Side-chain variants of a minibinder against an archaeal TIGR04076 family protein

The starting design was a 69-residue minibinder that laid its five strands against a TIGR04076 family protein from Archaea. All structures described here, and all gains, losses and neutral effects, were computed rather than measured.

Target sequence: MKTVRALPSINMREIELEIIESGCERHKVGDKYKYPEDTGKMCTWLIESSIPMIKVLRHGGVLPWTYKDTPYEKVINKDGLTTEFVRCPDPTEAGVVLKILGTDIKIPE

Starting design: GIRIYFFRFRNQGGRDIYAIYIENDDPDDPYDIFIFIWEDDDGNLVINIFIERRDRLYIFEFIFPRRRQ

Binder residues F7, F9, F34, F36, W38 and F50 covered a largely nonpolar target surface, formed by P52, M53 and V56 on a helix and L63, P64 and W65 in the following loop. Beside this patch, binder Y21 hydrogen-bonded to target K55, and binder D32 formed a salt bridge with the same lysine. The binder's fifth strand ran along the target's N-terminal segment, joined to it by backbone hydrogen bonds. Each round applied one or two changes to the best design so far.

With F7L and E52F applied in round 1, binding to the target was predicted to be maintained. On the binder's first strand, F7 had rested against target E48, S49 and P52, whereas the smaller leucine reached only P52. On the fourth strand, phenylalanine met target H59 as the glutamate had. Neither change was kept.

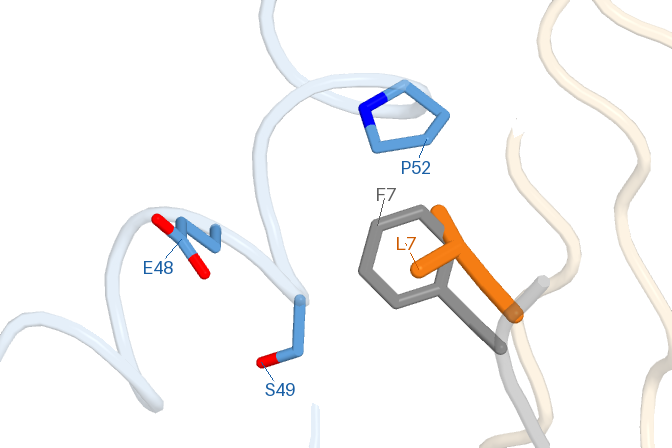
Binder change F7L near target E48, S49 and P52, with the old side chain in gray, the new one in orange and target residues in blue. In every panel, a dashed line is a polar contact in that particular model; the discussion ignores those that don't recur across predictions.

Swapped into the starting design in round 2, R10K and L57R severely impaired predicted binding, and the variant could not be placed reliably. Binder R10, in a loop, had only grazed target R87, and lysine preserved its charge. Binder L57, on the fifth strand, had lain against target L7 and H59, where a long, charged arginine may have fitted poorly, although the changes were not separated. Both were discarded.

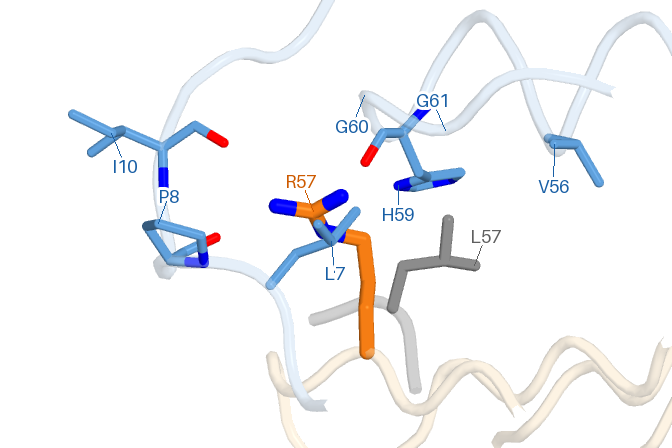
Binder change L57R, overlaid on the earlier design's pose, near target L7, V56 and H59.

In round 3, R10D within the binding region strongly favored modelled binding. Where the arginine had scarcely met target R87, the aspartate settled against it and formed a salt bridge. Removing a positive charge from beside another plausibly contributed to the gain. Binder F9 also reached target V86, binder E52 hydrogen-bonded to target S9, and binder D55 met target I10, while binder F36 lost target M53. This variant became the best design so far.

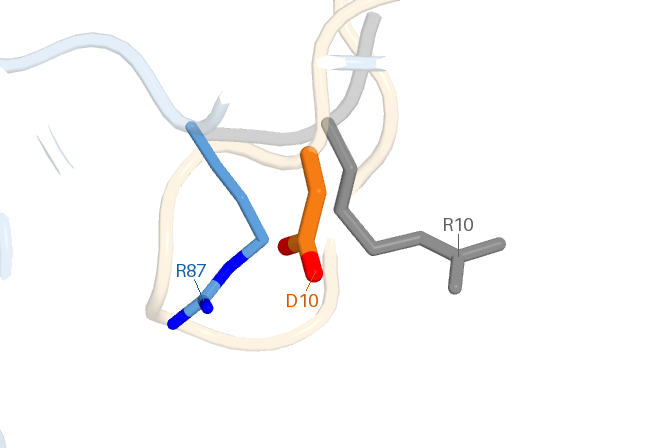
Binder change R10D beside target R87.

Round 4 concerned Q12A and I17Q. Together they hurt predicted binding badly. Binder loop residue Q12 had contacted target Y67 and Y72 and hydrogen-bonded to R87, but alanine retained only Y72. On the binder's second strand, Q17 still touched target W65, though it offered the indole a polar amide in place of a hydrocarbon. The contacts gained elsewhere in round 3 also disappeared. Either change could have been responsible, and neither was retained.

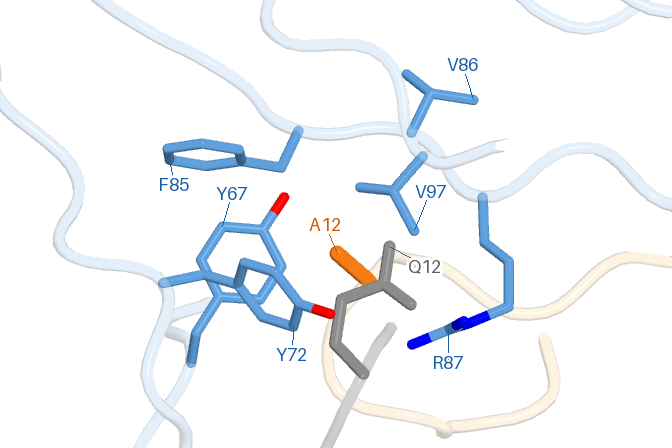
Binder change Q12A among target Y67, Y72, F85 and R87.

In round 5, D32Y and N48M were expected to weaken the complex greatly. Binder D32, on the third strand, had paired with target K55, and binder N48, on the fourth, had touched target P64. An uncharged tyrosine could not preserve that salt bridge, but no dependable arrangement emerged to show what either new side chain did. The pair was dropped.

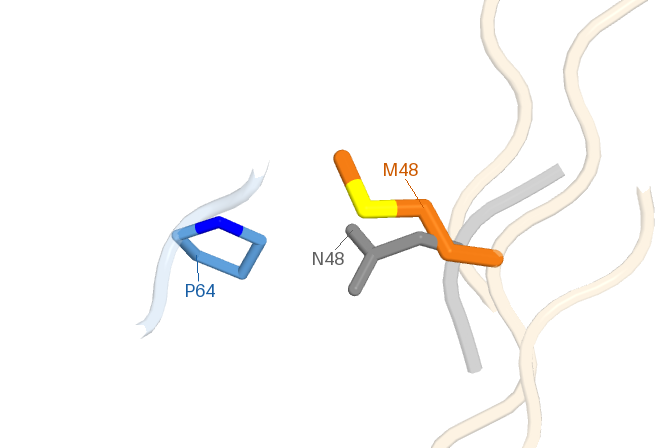
Binder change N48M next to target P64.

With R56I applied in round 6, computed binding stayed about the same. This fifth-strand binder residue hydrogen-bonded to target S9 through its backbone both before and after, which probably explained why the side chain mattered little. The change was not carried forward.

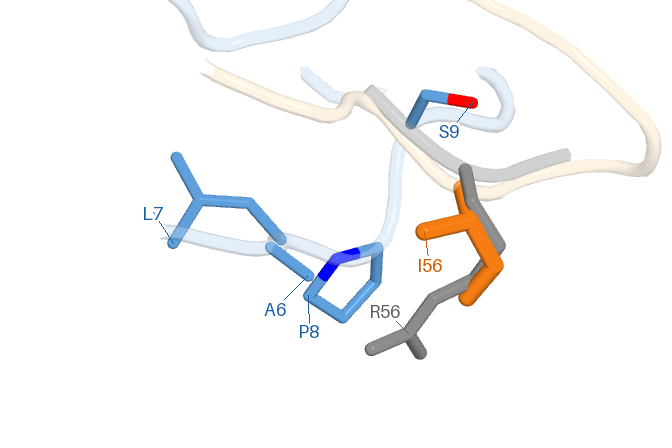
Binder change R56I alongside target A6, L7, P8 and S9.

Introduced into the best design so far in round 7, D55M impaired predicted binding. In its binder loop, D55 had made backbone hydrogen bonds with target S9 and leaned on I10, whereas methionine contacted target M12 instead. The hydrogen bonds from binder E52 and R56 to target S9 were lost too, as was the salt bridge between binder D10 and target R87. This suggested a shift extending beyond the loop, and D55 was retained.

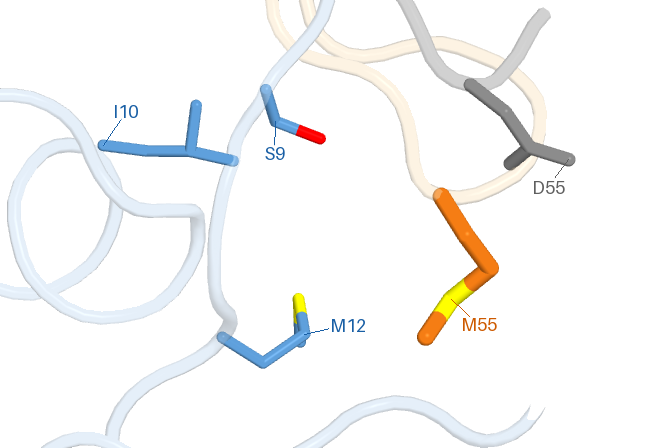
Binder change D55M near target S9, I10 and M12.

In round 8, F36I and F62L within the binding region strongly disfavored modelled binding and left the binder's placement uncertain. Binder F36, on the third strand, had spanned target P52, V56, L63 and W65, while binder F62, on the fifth, had met only target K2. A shorter, branched isoleucine might have underfilled the central patch, though its effect was not isolated. Both phenylalanines stayed.

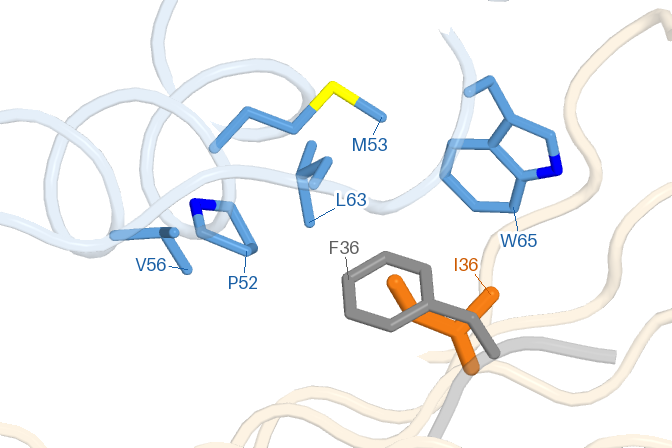
Binder change F36I amid target P52, M53, V56, L63 and W65.

Round 9 turned to F9Y and D10P. The pair helped predicted binding. On the binder's first strand, Y9 preserved the ring's contacts with target M53 and V86 and added a hydrogen bond to the backbone of target S49. Binder P10 gave up the salt bridge to target R87 and rested on P89. Nearby, the backbone of binder N11 bonded to target R87, and binder Q12 traded a hydrogen bond to target R87 for one to Y67. The added hydroxyl, a stiffer loop or both may have helped, and an acid at binder position 10 was evidently dispensable. Both changes were carried forward.

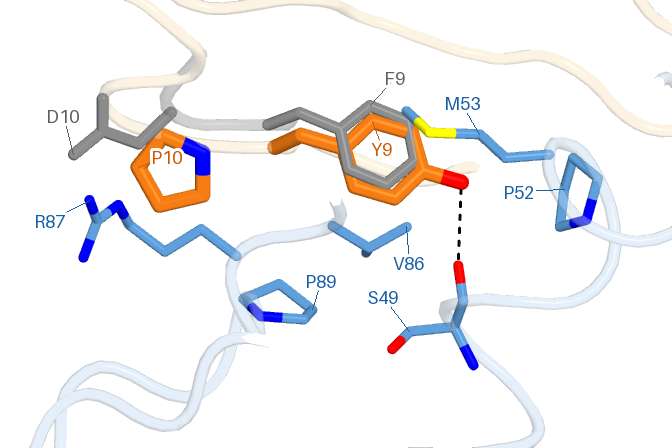
Binder changes F9Y and D10P with target S49, M53, V86, R87 and P89.

In round 10, L57N and E61W were expected to leave the complex much weaker, and no trustworthy bound structure was obtained. On the fifth strand, binder L57 had contacted target H59, while binder E61 had only skimmed target K2, T3 and P64. A second polar replacement for L57 had thus accompanied a large loss, although the bulky tryptophan could also have interfered. Neither change was adopted.

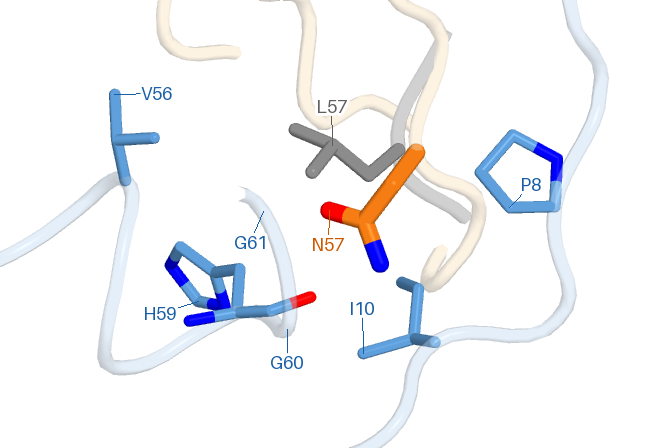
Binder change L57N, superimposed on the earlier design's pose, near target P8, V56 and H59.

With I59A applied in round 11, predicted binding was essentially maintained. Binder I59, on the fifth strand, had made only glancing contact with target V4 and R5, and alanine similarly brushed T3, V4 and R5. The larger side chain apparently contributed little, and the best design so far remained that of round 9.

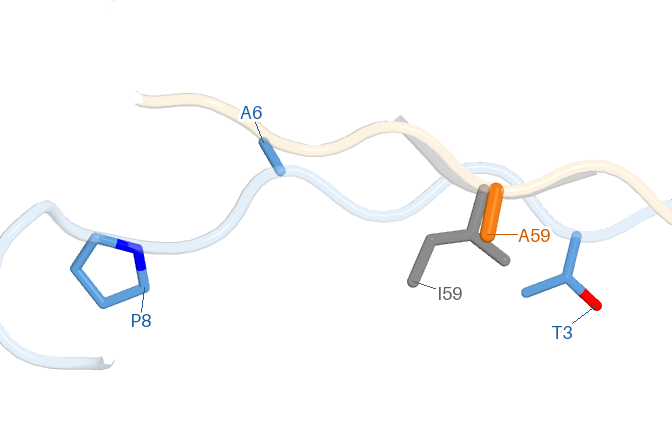
Binder change I59A near target T3, A6 and P8.

Swapped in during round 12, D55Y did not appreciably alter computed binding. Binder D55 by then lay only loosely against target I10, whereas Y55 packed against it and made backbone hydrogen bonds with target S9. These added contacts did not explain the neutral result. Tyrosine was tolerated where methionine had not been, albeit in a different background, but it was not kept.

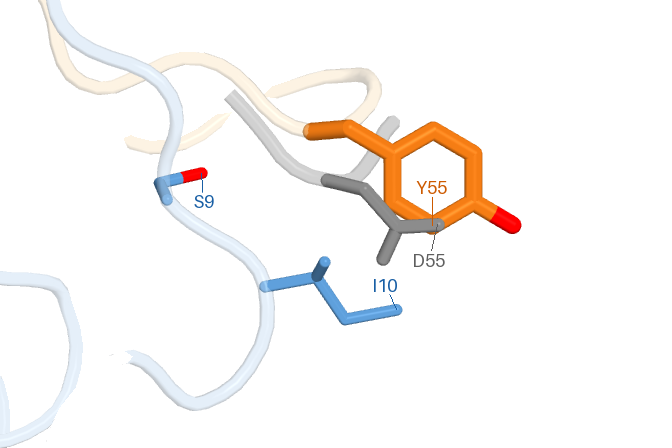
Binder change D55Y beside target S9 and I10.

In round 13, F36W and R56F within the binding region heavily disfavored predicted binding, and the variant had no well-defined position on the target. Binder F36 had nestled among target P52, M53, V56, L63 and W65, while binder R56 had lacked a consistent partner. Since position 56 had earlier accepted isoleucine, crowding by the larger indole seemed the likelier cause, though this remained an inference. Both changes were set aside.

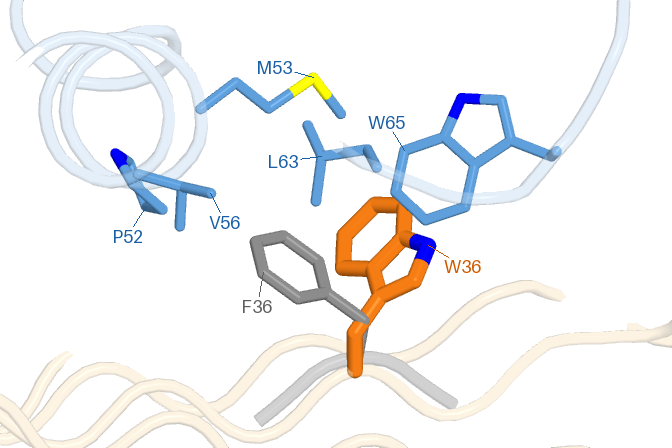
Binder change F36W, overlaid on the earlier design's pose, among target P52, M53, V56, L63 and W65.

Round 14 examined Y21W and I59A. They improved modelled binding. On the binder's second strand, W21 lost the tyrosine's hydrogen bond to target K55 but still covered I51 and P52. Binder A59 remained marginal to target V4 and R5, and binder F34 and F36 lost contact with target V56. Because I59A alone had been neutral in the same background, the gain pointed to Y21W, whose broader ring presumably suited this nonpolar part of the helix. Both changes entered the best design so far.

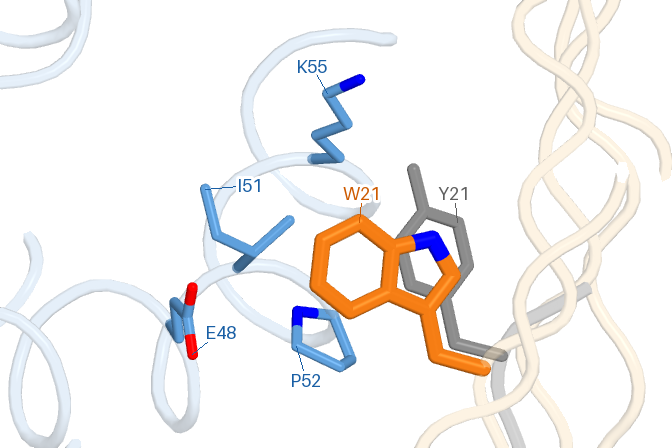
Binder change Y21W against target E48, I51, P52 and K55.

In round 15, F50Y and F60Y were expected to leave the strength of the complex unchanged. On the fourth strand, binder Y50 kept target V56 and L63 and added a hydrogen bond to the backbone of V62. On the fifth, binder position 60 exchanged a faint contact with target V4 for packing against R5. The cost of taking a hydroxyl out of water may have offset the new bond. Neither tyrosine was kept.

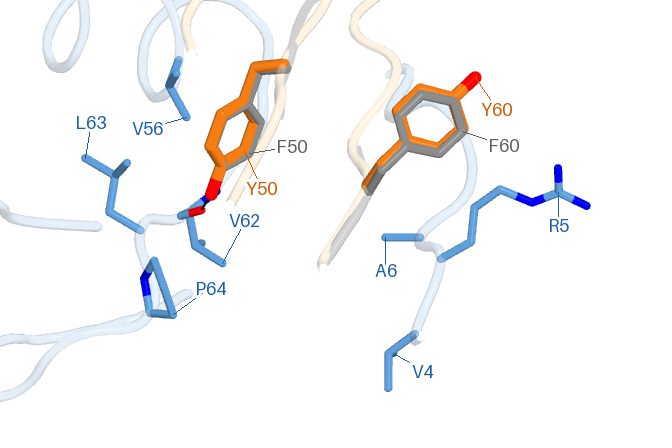
Binder changes F50Y and F60Y with target V4, R5, V56, V62 and L63.

With W21L and A59I applied in round 16, predicted binding was reduced. Binder L21 hardly reached target I51 and no longer covered P52. The restored binder I59 contacted target R5 and L7 and formed a backbone hydrogen bond with R5, but this did not compensate. Given the earlier neutral result at position 59, the loss supported a preference for a large ring at binder position 21. W21 and A59 stayed.

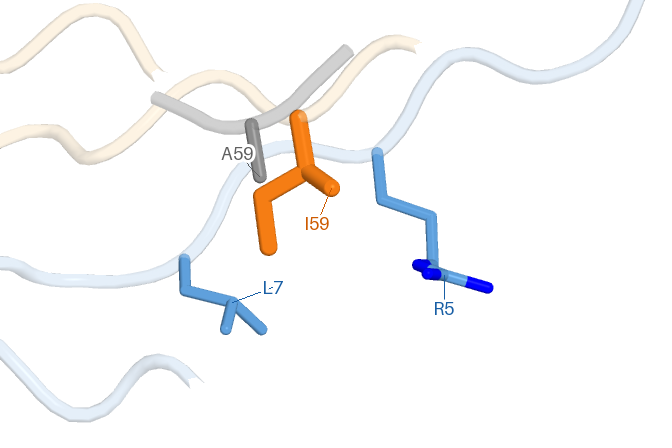
Binder change A59I beside target R5 and L7.

Placed into the best design so far in round 17, R8P and N48T left computed binding about where it was. On the first strand, binder P8 sat against target P89, which the arginine had only brushed, and binder T48 preserved the asparagine's contact with target P64. Although proline often disrupts strands, it appeared to be accommodated here. The pair was not carried forward.

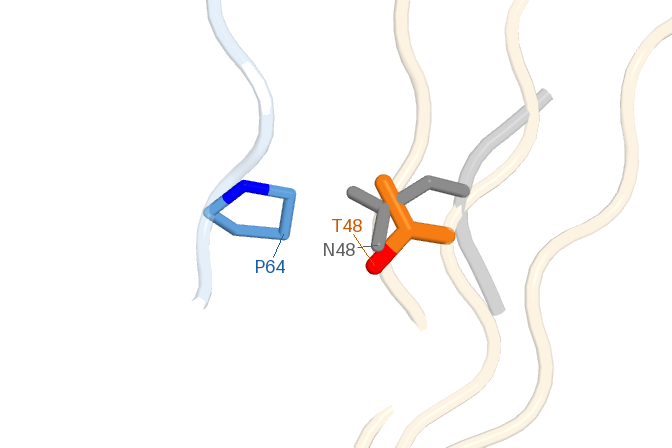
Binder change N48T next to target P64.

In round 18, N48I and L57F within the binding region sharply disfavored predicted binding. Binder I48 largely withdrew from target P64, while binder F57 added target L7 and K55 to the leucine's contacts with V56 and H59. Farther away, binder Q12 lost its hydrogen bonds to target Y67 and the R87 backbone, and binder W21 lost target P52. The pair may have shifted the binder, gaining local contacts at the expense of more useful ones. Both changes were rejected.

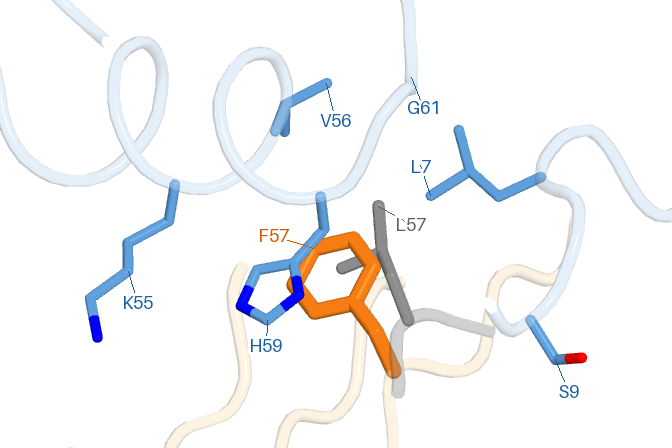
Binder change L57F among target L7, K55, V56 and H59.

Round 19 addressed D41E. It made no clear difference to predicted binding. Binder loop residue D41 had formed a salt bridge with target K68, whereas the longer glutamate only grazed T66 and K68. That bridge therefore seemed to contribute little, as is common for peripheral charge pairs. D41 was retained.

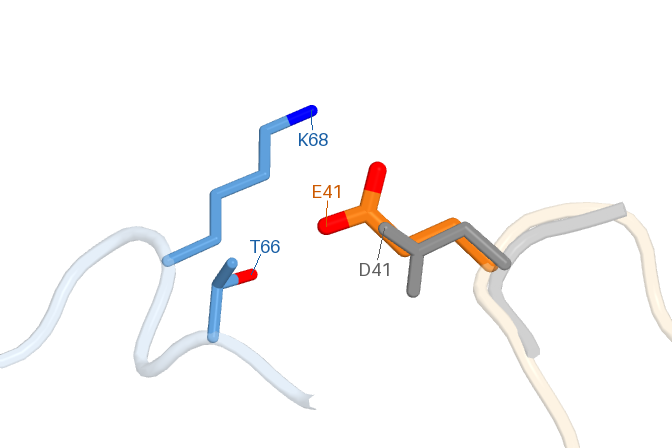
Binder change D41E near target T66 and K68.

The best design overall came from round 14 and differed from the start by F9Y, R10P, Y21W and I59A. Its predicted binding ranked far above that of the starting design, and its interface was modelled with confidence.

Final design: GIRIYFFRYPNQGGRDIYAIWIENDDPDDPYDIFIFIWEDDDGNLVINIFIERRDRLYAFEFIFPRRRQ

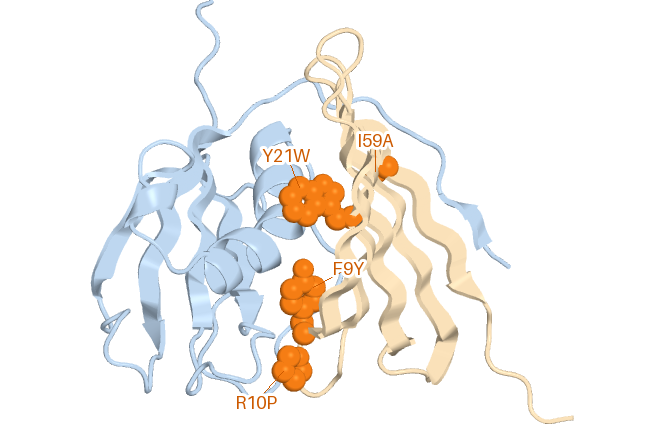
The final complex, with the target in pale blue, the binder in pale orange and the side chains that differ from the start as orange spheres.

Overall, the predictions favored an aromatic binder face over the target's nonpolar helix and adjoining loop. Binder F7, F34, F36, W38 and F50 carried this contact, with binder I17 against target W65. At binder position 21, over target I51 and P52, tryptophan was preferred to tyrosine or leucine. Binder Y9 and P10 were favored together, supplying a hydrogen bond to the target S49 backbone and a compact, uncharged surface against target R87 and P89. Around this core, the favored design kept polar binder Q12 against target Y67, acidic binder D32 against target K55, and aliphatic binder L57 against target V56 and H59.

The predictions argued against arginine at binder position 10, close to target R87, and against methionine at binder position 55. Large predicted losses also accompanied a smaller or larger residue in place of binder F36, every replacement of L57, and the variants that removed Q12 or D32, although each of these included a second change. Binder positions 41, 56 and 59 accepted the single changes tried, and extra peripheral contacts did not by themselves improve predicted binding.